Interviewer: Which part of the target does this binder cover?

Designer: A largely greasy patch where a loop rich in leucine meets a helix, with a few polar groups around it. The target is an LLM class flavin-dependent oxidoreductase from Kribbella, possibly just one domain of it, and the binder is a small helical protein. Every structure and every binding outcome we discuss is computed; none is measured in a laboratory.

Interviewer: Here are the two sequences we start from.
Target: MTTAERQVPAAAGRGSSREVDYTRPLLLGYILKHLLMTDGELADTKVQLEEFAEVEGFAMGTIYTEETATTPAAFEALIEAVNRYEVTTVVIPGQLHFSALAITHNVKDTFERATGARVVIASSLP
Starting binder: SLPPRTQRLIREYEVRFGRLAAELAEAVRAGSPRADEIMEELRSLWREASRELGDSIVYLAPRVMSVVREALAQ

Predicted complex (target, then binder):
Amino acid sequence: MTTAERQVPAAAGRGSSREVDYTRPLLLGYILKHLLMTDGELADTKVQLEEFAEVEGFAMGTIYTEETATTPAAFEALIEAVNRYEVTTVVIPGQLHFSALAITHNVKDTFERATGARVVIASSLP
Amino acid sequence: SLPPRTQRLIREYEVRFGRLAAELAEAVRAGSPRADEIMEELRSLWREASRELGDSIVYLAPRVMSVVREALAQ
């Protein structure tokens, strides 16, 4: 069973039974929580990615969230997961989340070459 | 390359962010509660810039985050 993200236990995470459609391809997500993004905006962005997955026919897996742009441990974990599970598609909320801060320019192209996966942007797809 | 209007907008936003970041740095050095107010102004300006620039925000973002990070490190 693929888990999209660990939830706070006291908040009763997702429902009692999480039905995963294993006929849908796995989608992984990435969000950079930059210095001017609020916690509320982060939560809304995660919902946006989950809605994208549902609309586009994916099973939503982990949404990796980066909080430290200078030491991008979540980005490195994403690369590892993409390679380990042979994921073909990754979703981000907008181009900024791959090109932001401390990460070298053209990160999207570098990522696609290193992993073979395609990066899609949730806000620019139908 | 970017349309001339978009280039002008980016330059104008860089000036506005730079002014707020300088005020932030001063407030942080002083230990002033105005730092929280200025952070909220920066967030509001960022939302405005994001709406107006769309994907072109990527050309503004590195400078903005750099000056904000520097100001907070005072």

Interviewer: How does the starting binder sit on that patch?

Designer: It uses two helices. On helix 2, the binder's W46 lies against the target's H34, L36 and L96, R43 rests on L36 and T38, and R47 forms a salt bridge with the target's E41. On helix 3, V58 covers Q95, L96 and S99, while M65 reaches H34, L36 and L101. This design is the first parent, the one each variant is compared with.

Interviewer: Take L42I, on the binder's helix 2. Does the variant weaken or strengthen the predicted association with the target?

Designer: It does neither; predicted binding stays about level, so the parent is unchanged. L42 only grazes the target's L36, and I42 sits against it more firmly. Elsewhere, V68 gains contact with L35 while R43 loses its hold on L36. The substitution swaps one greasy side chain for another of equal size, which probably explains the small effect.

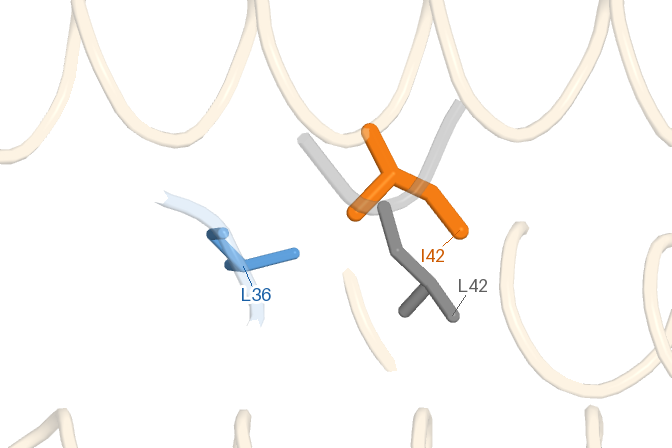
Close-up of L42I beside the target's L36, with the old side chain in gray, the new one in orange and the target in blue. These views use one predicted model apiece and draw its polar contacts as dashes; the text follows the consensus of the predictions, so the two can differ.

Interviewer: Next, three substitutions together: F17M on helix 1, with A61R and V64L on helix 3. Keep or toss, going by predicted binding?

Designer: Toss; predicted binding falls sharply, and the parent stays. In the parent, F17 and V64 lightly touch the target's L36, and A61 lightly touches L96 and L101. The variant gives no reliable placement on the target, so its new contacts can't be read. Bringing a long, charged arginine to a greasy area is a plausible problem, but the three changes arrive together and none can be singled out.

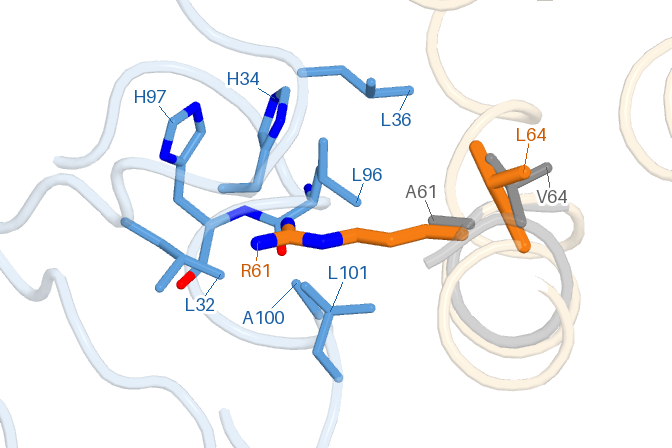
Close-up of A61R and V64L laid onto the parent's pose, near the target's L32, H34, L36, L96, H97, A100 and L101.

Interviewer: D55N, at the start of helix 3. Any predicted binding penalty?

Designer: None; it's a predicted bonus, a plain improvement, and the variant becomes the parent. D55 has no lasting contact with the target, whereas N55 lightly touches Q95. V68 also picks up contact with L35. My inference is that a neutral amide suits the polar, uncharged Q95 better than a negative charge does.

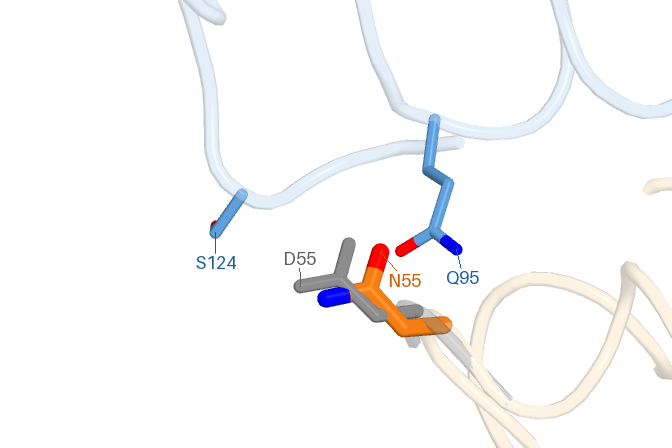
Close-up of D55N near the target's Q95 and S124.

Interviewer: With N55 in the parent, consider R69Q, late in helix 3. Does it undermine what the parent already does well in the predictions?

Designer: No, it keeps pace: predicted binding is about the same, and the parent stays. R69 brushes the target's L35, and Q69 settles against it more closely. Glutamine gives up arginine's charge, but L35 is greasy and offers that charge no partner, which may be why little changes.

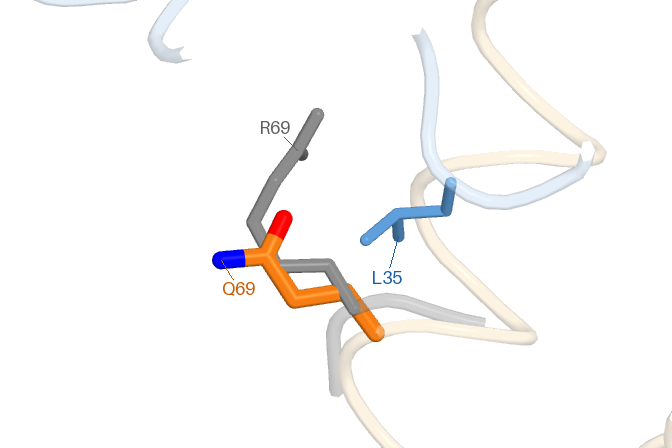
Close-up of R69Q beside the target's L35.

Interviewer: Back to position 42, now with L42Y. What would you expect it to do to binding strength, if anything?

Designer: It is predicted to weaken it, and by a lot, so the parent stays. L42 makes only light contact with the target's L36, but with Y42 the model loses any dependable pose. Tyrosine is much bulkier than leucine, and I infer that it doesn't fit where the helix runs close to the target.

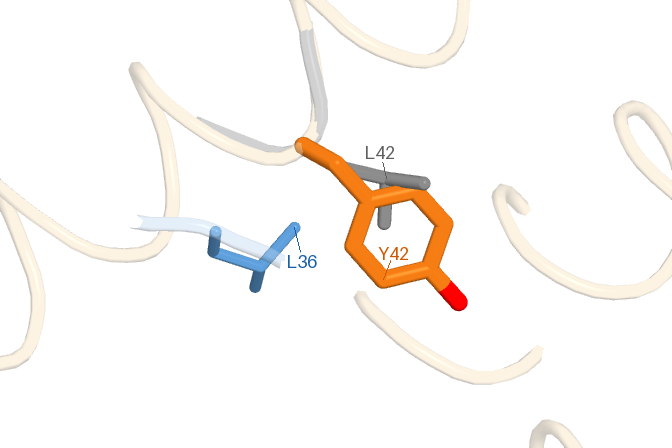
Close-up of L42Y laid onto the parent's pose, near the target's L36.

Interviewer: Now a set of three: I38L and S50M on helix 2, plus R69Q again on helix 3. Real talk, is it bad news for predicted binding?

Designer: No, good news: predicted binding plainly improves, and all three substitutions enter the parent. S50 only skims the target's P126, while M50 lies firmly against it. Q69 again sits closer to L35 than R69 does, and R43 gains contact with T38. Position 38 has no lasting contact before or after. R69Q alone leaves this same parent about level, so the gain more likely comes from the other two changes or from the combination. Methionine's long, greasy side chain meeting proline is the clearest candidate, though not an isolated one.

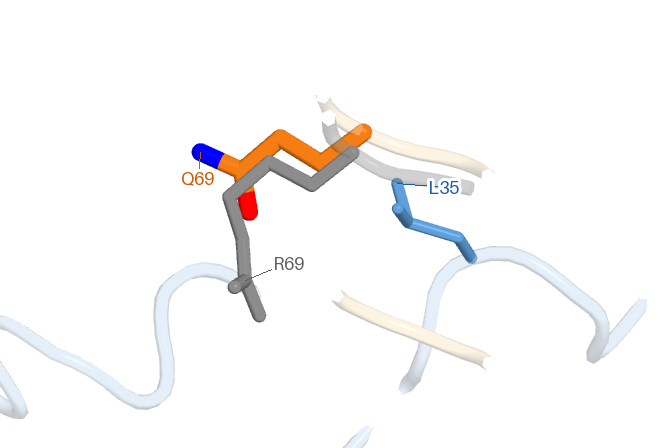
Close-up of R69Q, from the variant that also carries I38L and S50M, beside the target's L35.

Interviewer: W46V, in the middle of helix 2. Does this variant weaken or strengthen the modelled association?

Designer: It weakens it, severely, so the parent stays. W46 lies across the target's H34 and L36, and with V46 no trustworthy pose remains. Valine is greasy too, but far smaller, so the likely loss is the broad surface that tryptophan provides.

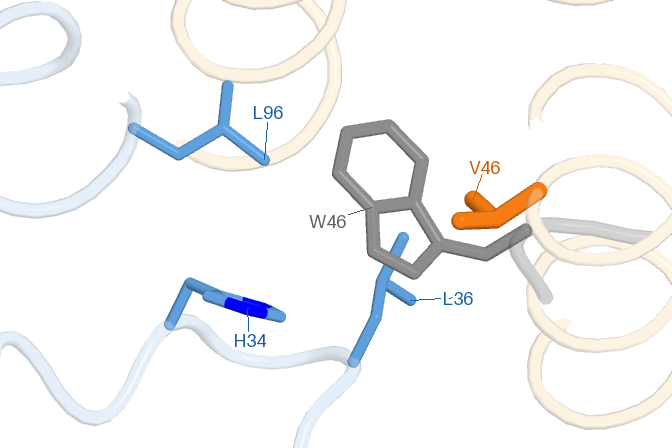
Close-up of W46V near the target's H34, L36 and L96.

Interviewer: Then L42A, R43Y and W46D, all on helix 2. Keep or toss, on the predictions?

Designer: Toss; predicted binding is far worse, and the parent stands. In the parent, L42 lightly touches the target's L36, R43 covers L36 and T38, and W46 covers H34 and L36. The variant has no confident placement to compare. Losing W46 is enough to do great harm in the W46V variant, so W46D could plausibly account for much of this, but the shares of L42A and R43Y remain unknown.

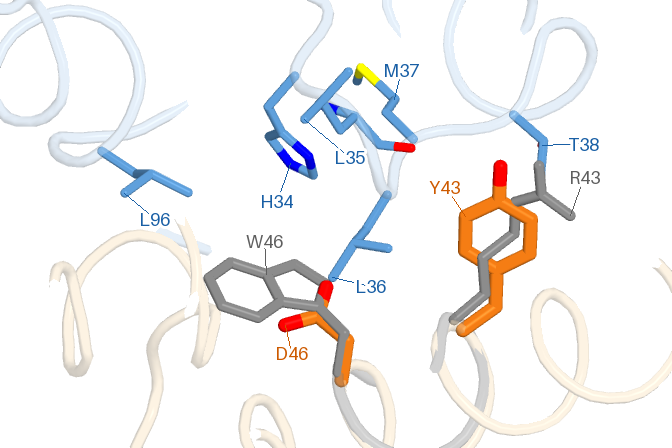
Close-up of R43Y and W46D laid onto the parent's pose, near the target's H34, L35, L36, M37, T38 and L96.

Interviewer: F17L, on helix 1. Any predicted penalty for binding?

Designer: Yes, a plain one, and the parent stays. F17 reaches the edge of the interface and lightly touches the target's L36; L17 makes no steady contact. Leucine is still greasy but lacks the large flat ring, so reach or bulk is probably what goes missing.

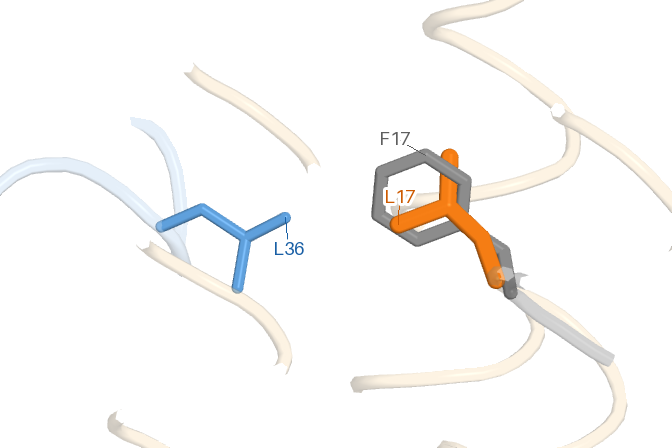
Close-up of F17L near the target's L36.

Interviewer: R43G, on helix 2. Does it undermine what the parent already does well in the model?

Designer: Yes, it undermines it badly: predicted binding drops a long way, and the parent stays. R43 lies along the target's L36 and T38. G43 has no side chain, so it keeps only a slight touch on L36 and loses T38. That missing side chain is the likely reason.

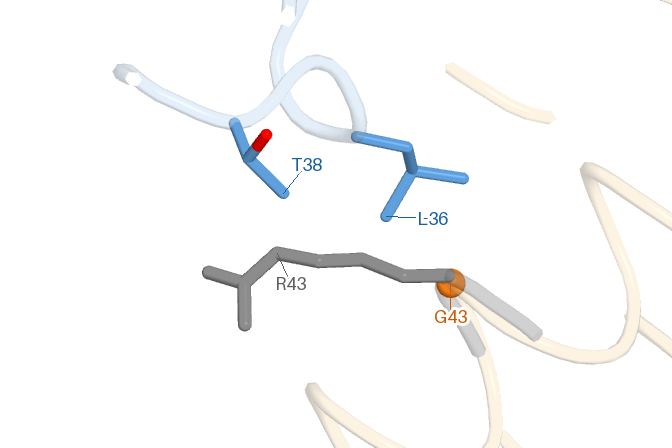
Close-up of R43G near the target's L36 and T38.

Interviewer: Position 61 on helix 3 now gets A61L. What would you expect this to do to binding strength?

Designer: The prediction is that it weakens it, plainly though not drastically, and the parent stays. A61 barely reaches the target's L96, while L61 packs against H34, L96 and A100. M65 also gains L35, although V68 loses it. On paper that looks like a richer interface, so the contacts don't explain the result.

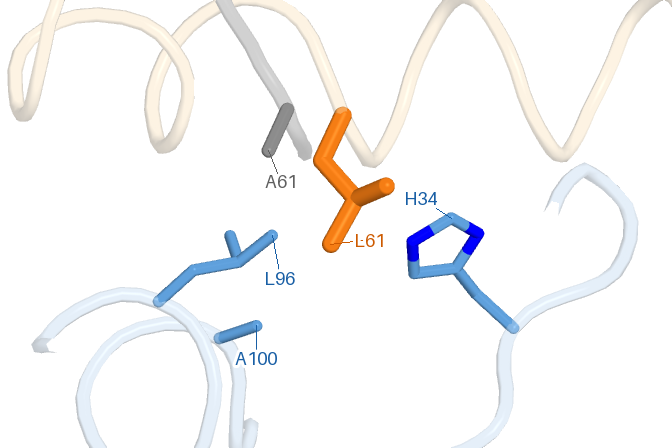
Close-up of A61L near the target's H34, L96 and A100.

Interviewer: And A61F, at the same position? Is it bad news for predicted binding?

Designer: No, good news: predicted binding plainly rises, and F61 joins the parent. F61 covers the target's L32, H34, L96 and A100, where A61 only grazes L96. Nearby, N55 sits more firmly on Q95, I57 gains L96, and M65 gains L35. An aromatic ring offers a broad greasy face to this pocket, and reaching L32 is something L61 doesn't do. That may separate the two, but it is an inference.

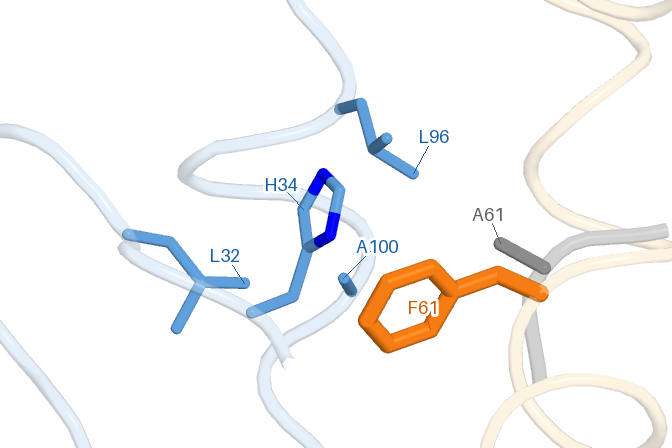
Close-up of A61F near the target's L32, H34, L96 and A100.

Interviewer: V58A, near the start of helix 3. Does it weaken or strengthen the predicted association?

Designer: It does neither, to any clear degree, and the parent stays. V58 packs against the target's L96 and S99, and A58 still touches both, only more lightly. The neighboring greasy contacts may make up for the small loss of bulk.

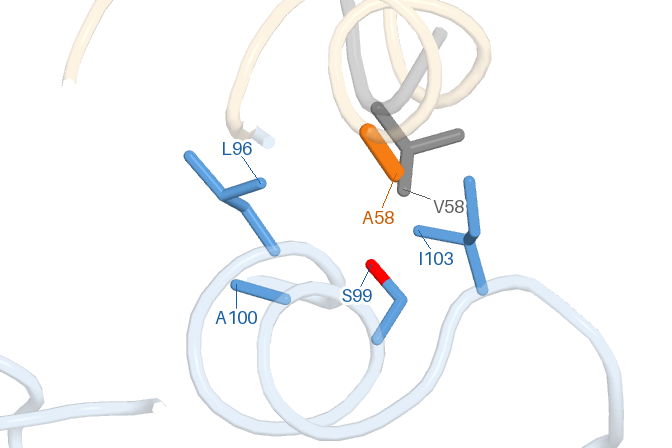
Close-up of V58A near the target's L96, S99, A100 and I103.

Interviewer: R43Q, then. Keep or toss, on predicted binding?

Designer: Either; predicted binding is about unchanged, so the parent stays as it is. Q43 rests on the same target residues as R43, L36 and T38. Glutamine is uncharged but still long, which suggests that reach matters more here than the positive charge.

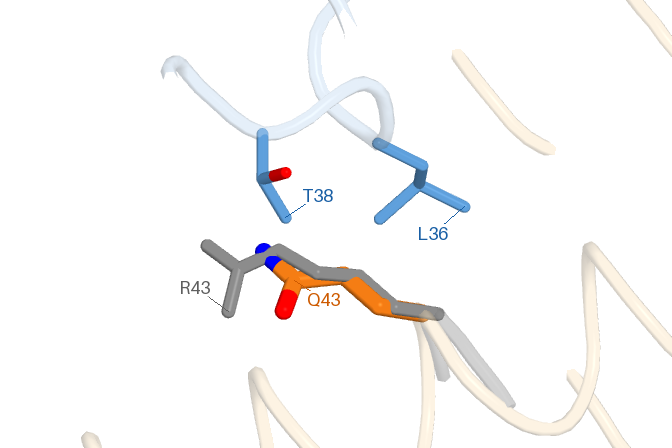
Close-up of R43Q near the target's L36 and T38.

Interviewer: Three more together: M39V and L42A on helix 2, and Q69S on helix 3. Any predicted binding penalty?

Designer: None to speak of, and no bonus either; the parent stays. M39 lightly touches the target's L35 and L36, and V39 loses that. A42 still grazes L36, as L42 does, and S69 still grazes L35, as Q69 does. All of these contacts are light to begin with, so trimming them probably costs little, though offsetting effects can't be ruled out.

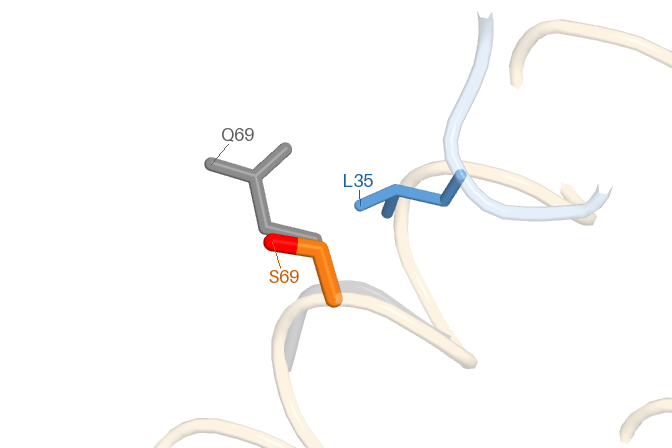
Close-up of Q69S, from the variant that also carries M39V and L42A, near the target's L35.

Interviewer: R43N, at the position we've just seen as glutamine. Does it undermine what the parent does well in the predictions?

Designer: Yes, heavily: predicted binding is far worse, and the parent stays. R43 covers the target's L36 and T38, while the N43 variant has no dependable pose. Asparagine carries the same amide group as glutamine on a shorter side chain, so insufficient reach is the likely trouble.

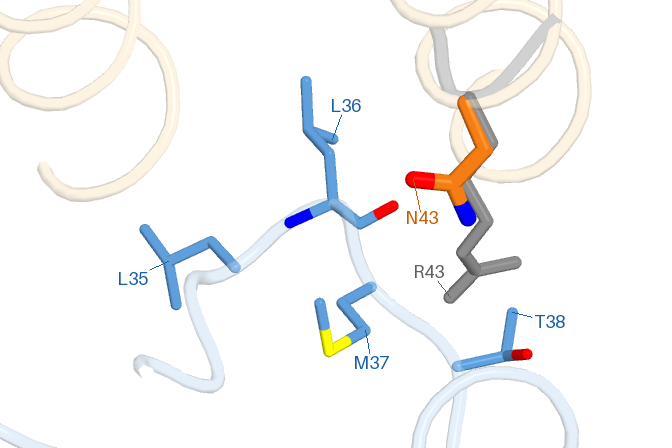
Close-up of R43N laid onto the parent's pose, near the target's L35, L36, M37 and T38.

Interviewer: Which design stands as the overall best?

Designer: The parent that gains A61F. It also carries I38L, S50M, D55N and R69Q, and its predicted binding is far better than the starting design's. The model places it confidently, with N55 now hydrogen-bonded to the target's Q95.
Final binder: SLPPRTQRLIREYEVRFGRLAAELAEAVRAGSPRADELMEELRSLWREAMRELGNSIVYLFPRVMSVVQEALAQ

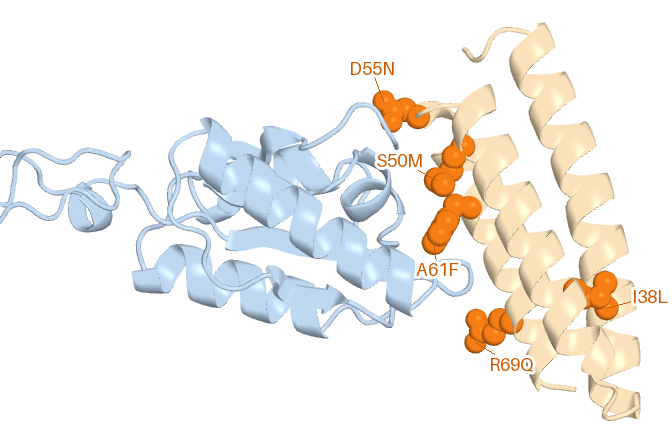
The whole final complex, with the target in pale blue, the binder in pale orange, and the side chains that differ from the start as orange spheres.

Interviewer: So what does this target want from a binder?

Designer: The predictions favor a broad greasy face with long or polar side chains at its rim. At the center, keep W46 over the target's H34 and L36; valine fails there, and aspartate fails in company. Put phenylalanine at 61, against L32, H34, L96 and A100. Leucine is worse despite its contacts, so greasiness alone isn't enough, and arginine appears only in a failed combination.

At 43, use a long side chain that lies along L36 and T38: arginine or glutamine, not glycine or asparagine. Keep F17, since leucine there costs predicted binding. At 55, asparagine suits Q95 better than aspartate does. M50 against P126 looks helpful, though it is never tested alone.

Some positions are forgiving. V58 tolerates alanine, and 69 tolerates glutamine. Position 42 accepts isoleucine, and alanine in one combination, but not bulky tyrosine. R47, I57, M65 and V68 also make contact in the final model, with R47 pairing with the target's E41, but no variant changes them, so their importance is still an open question.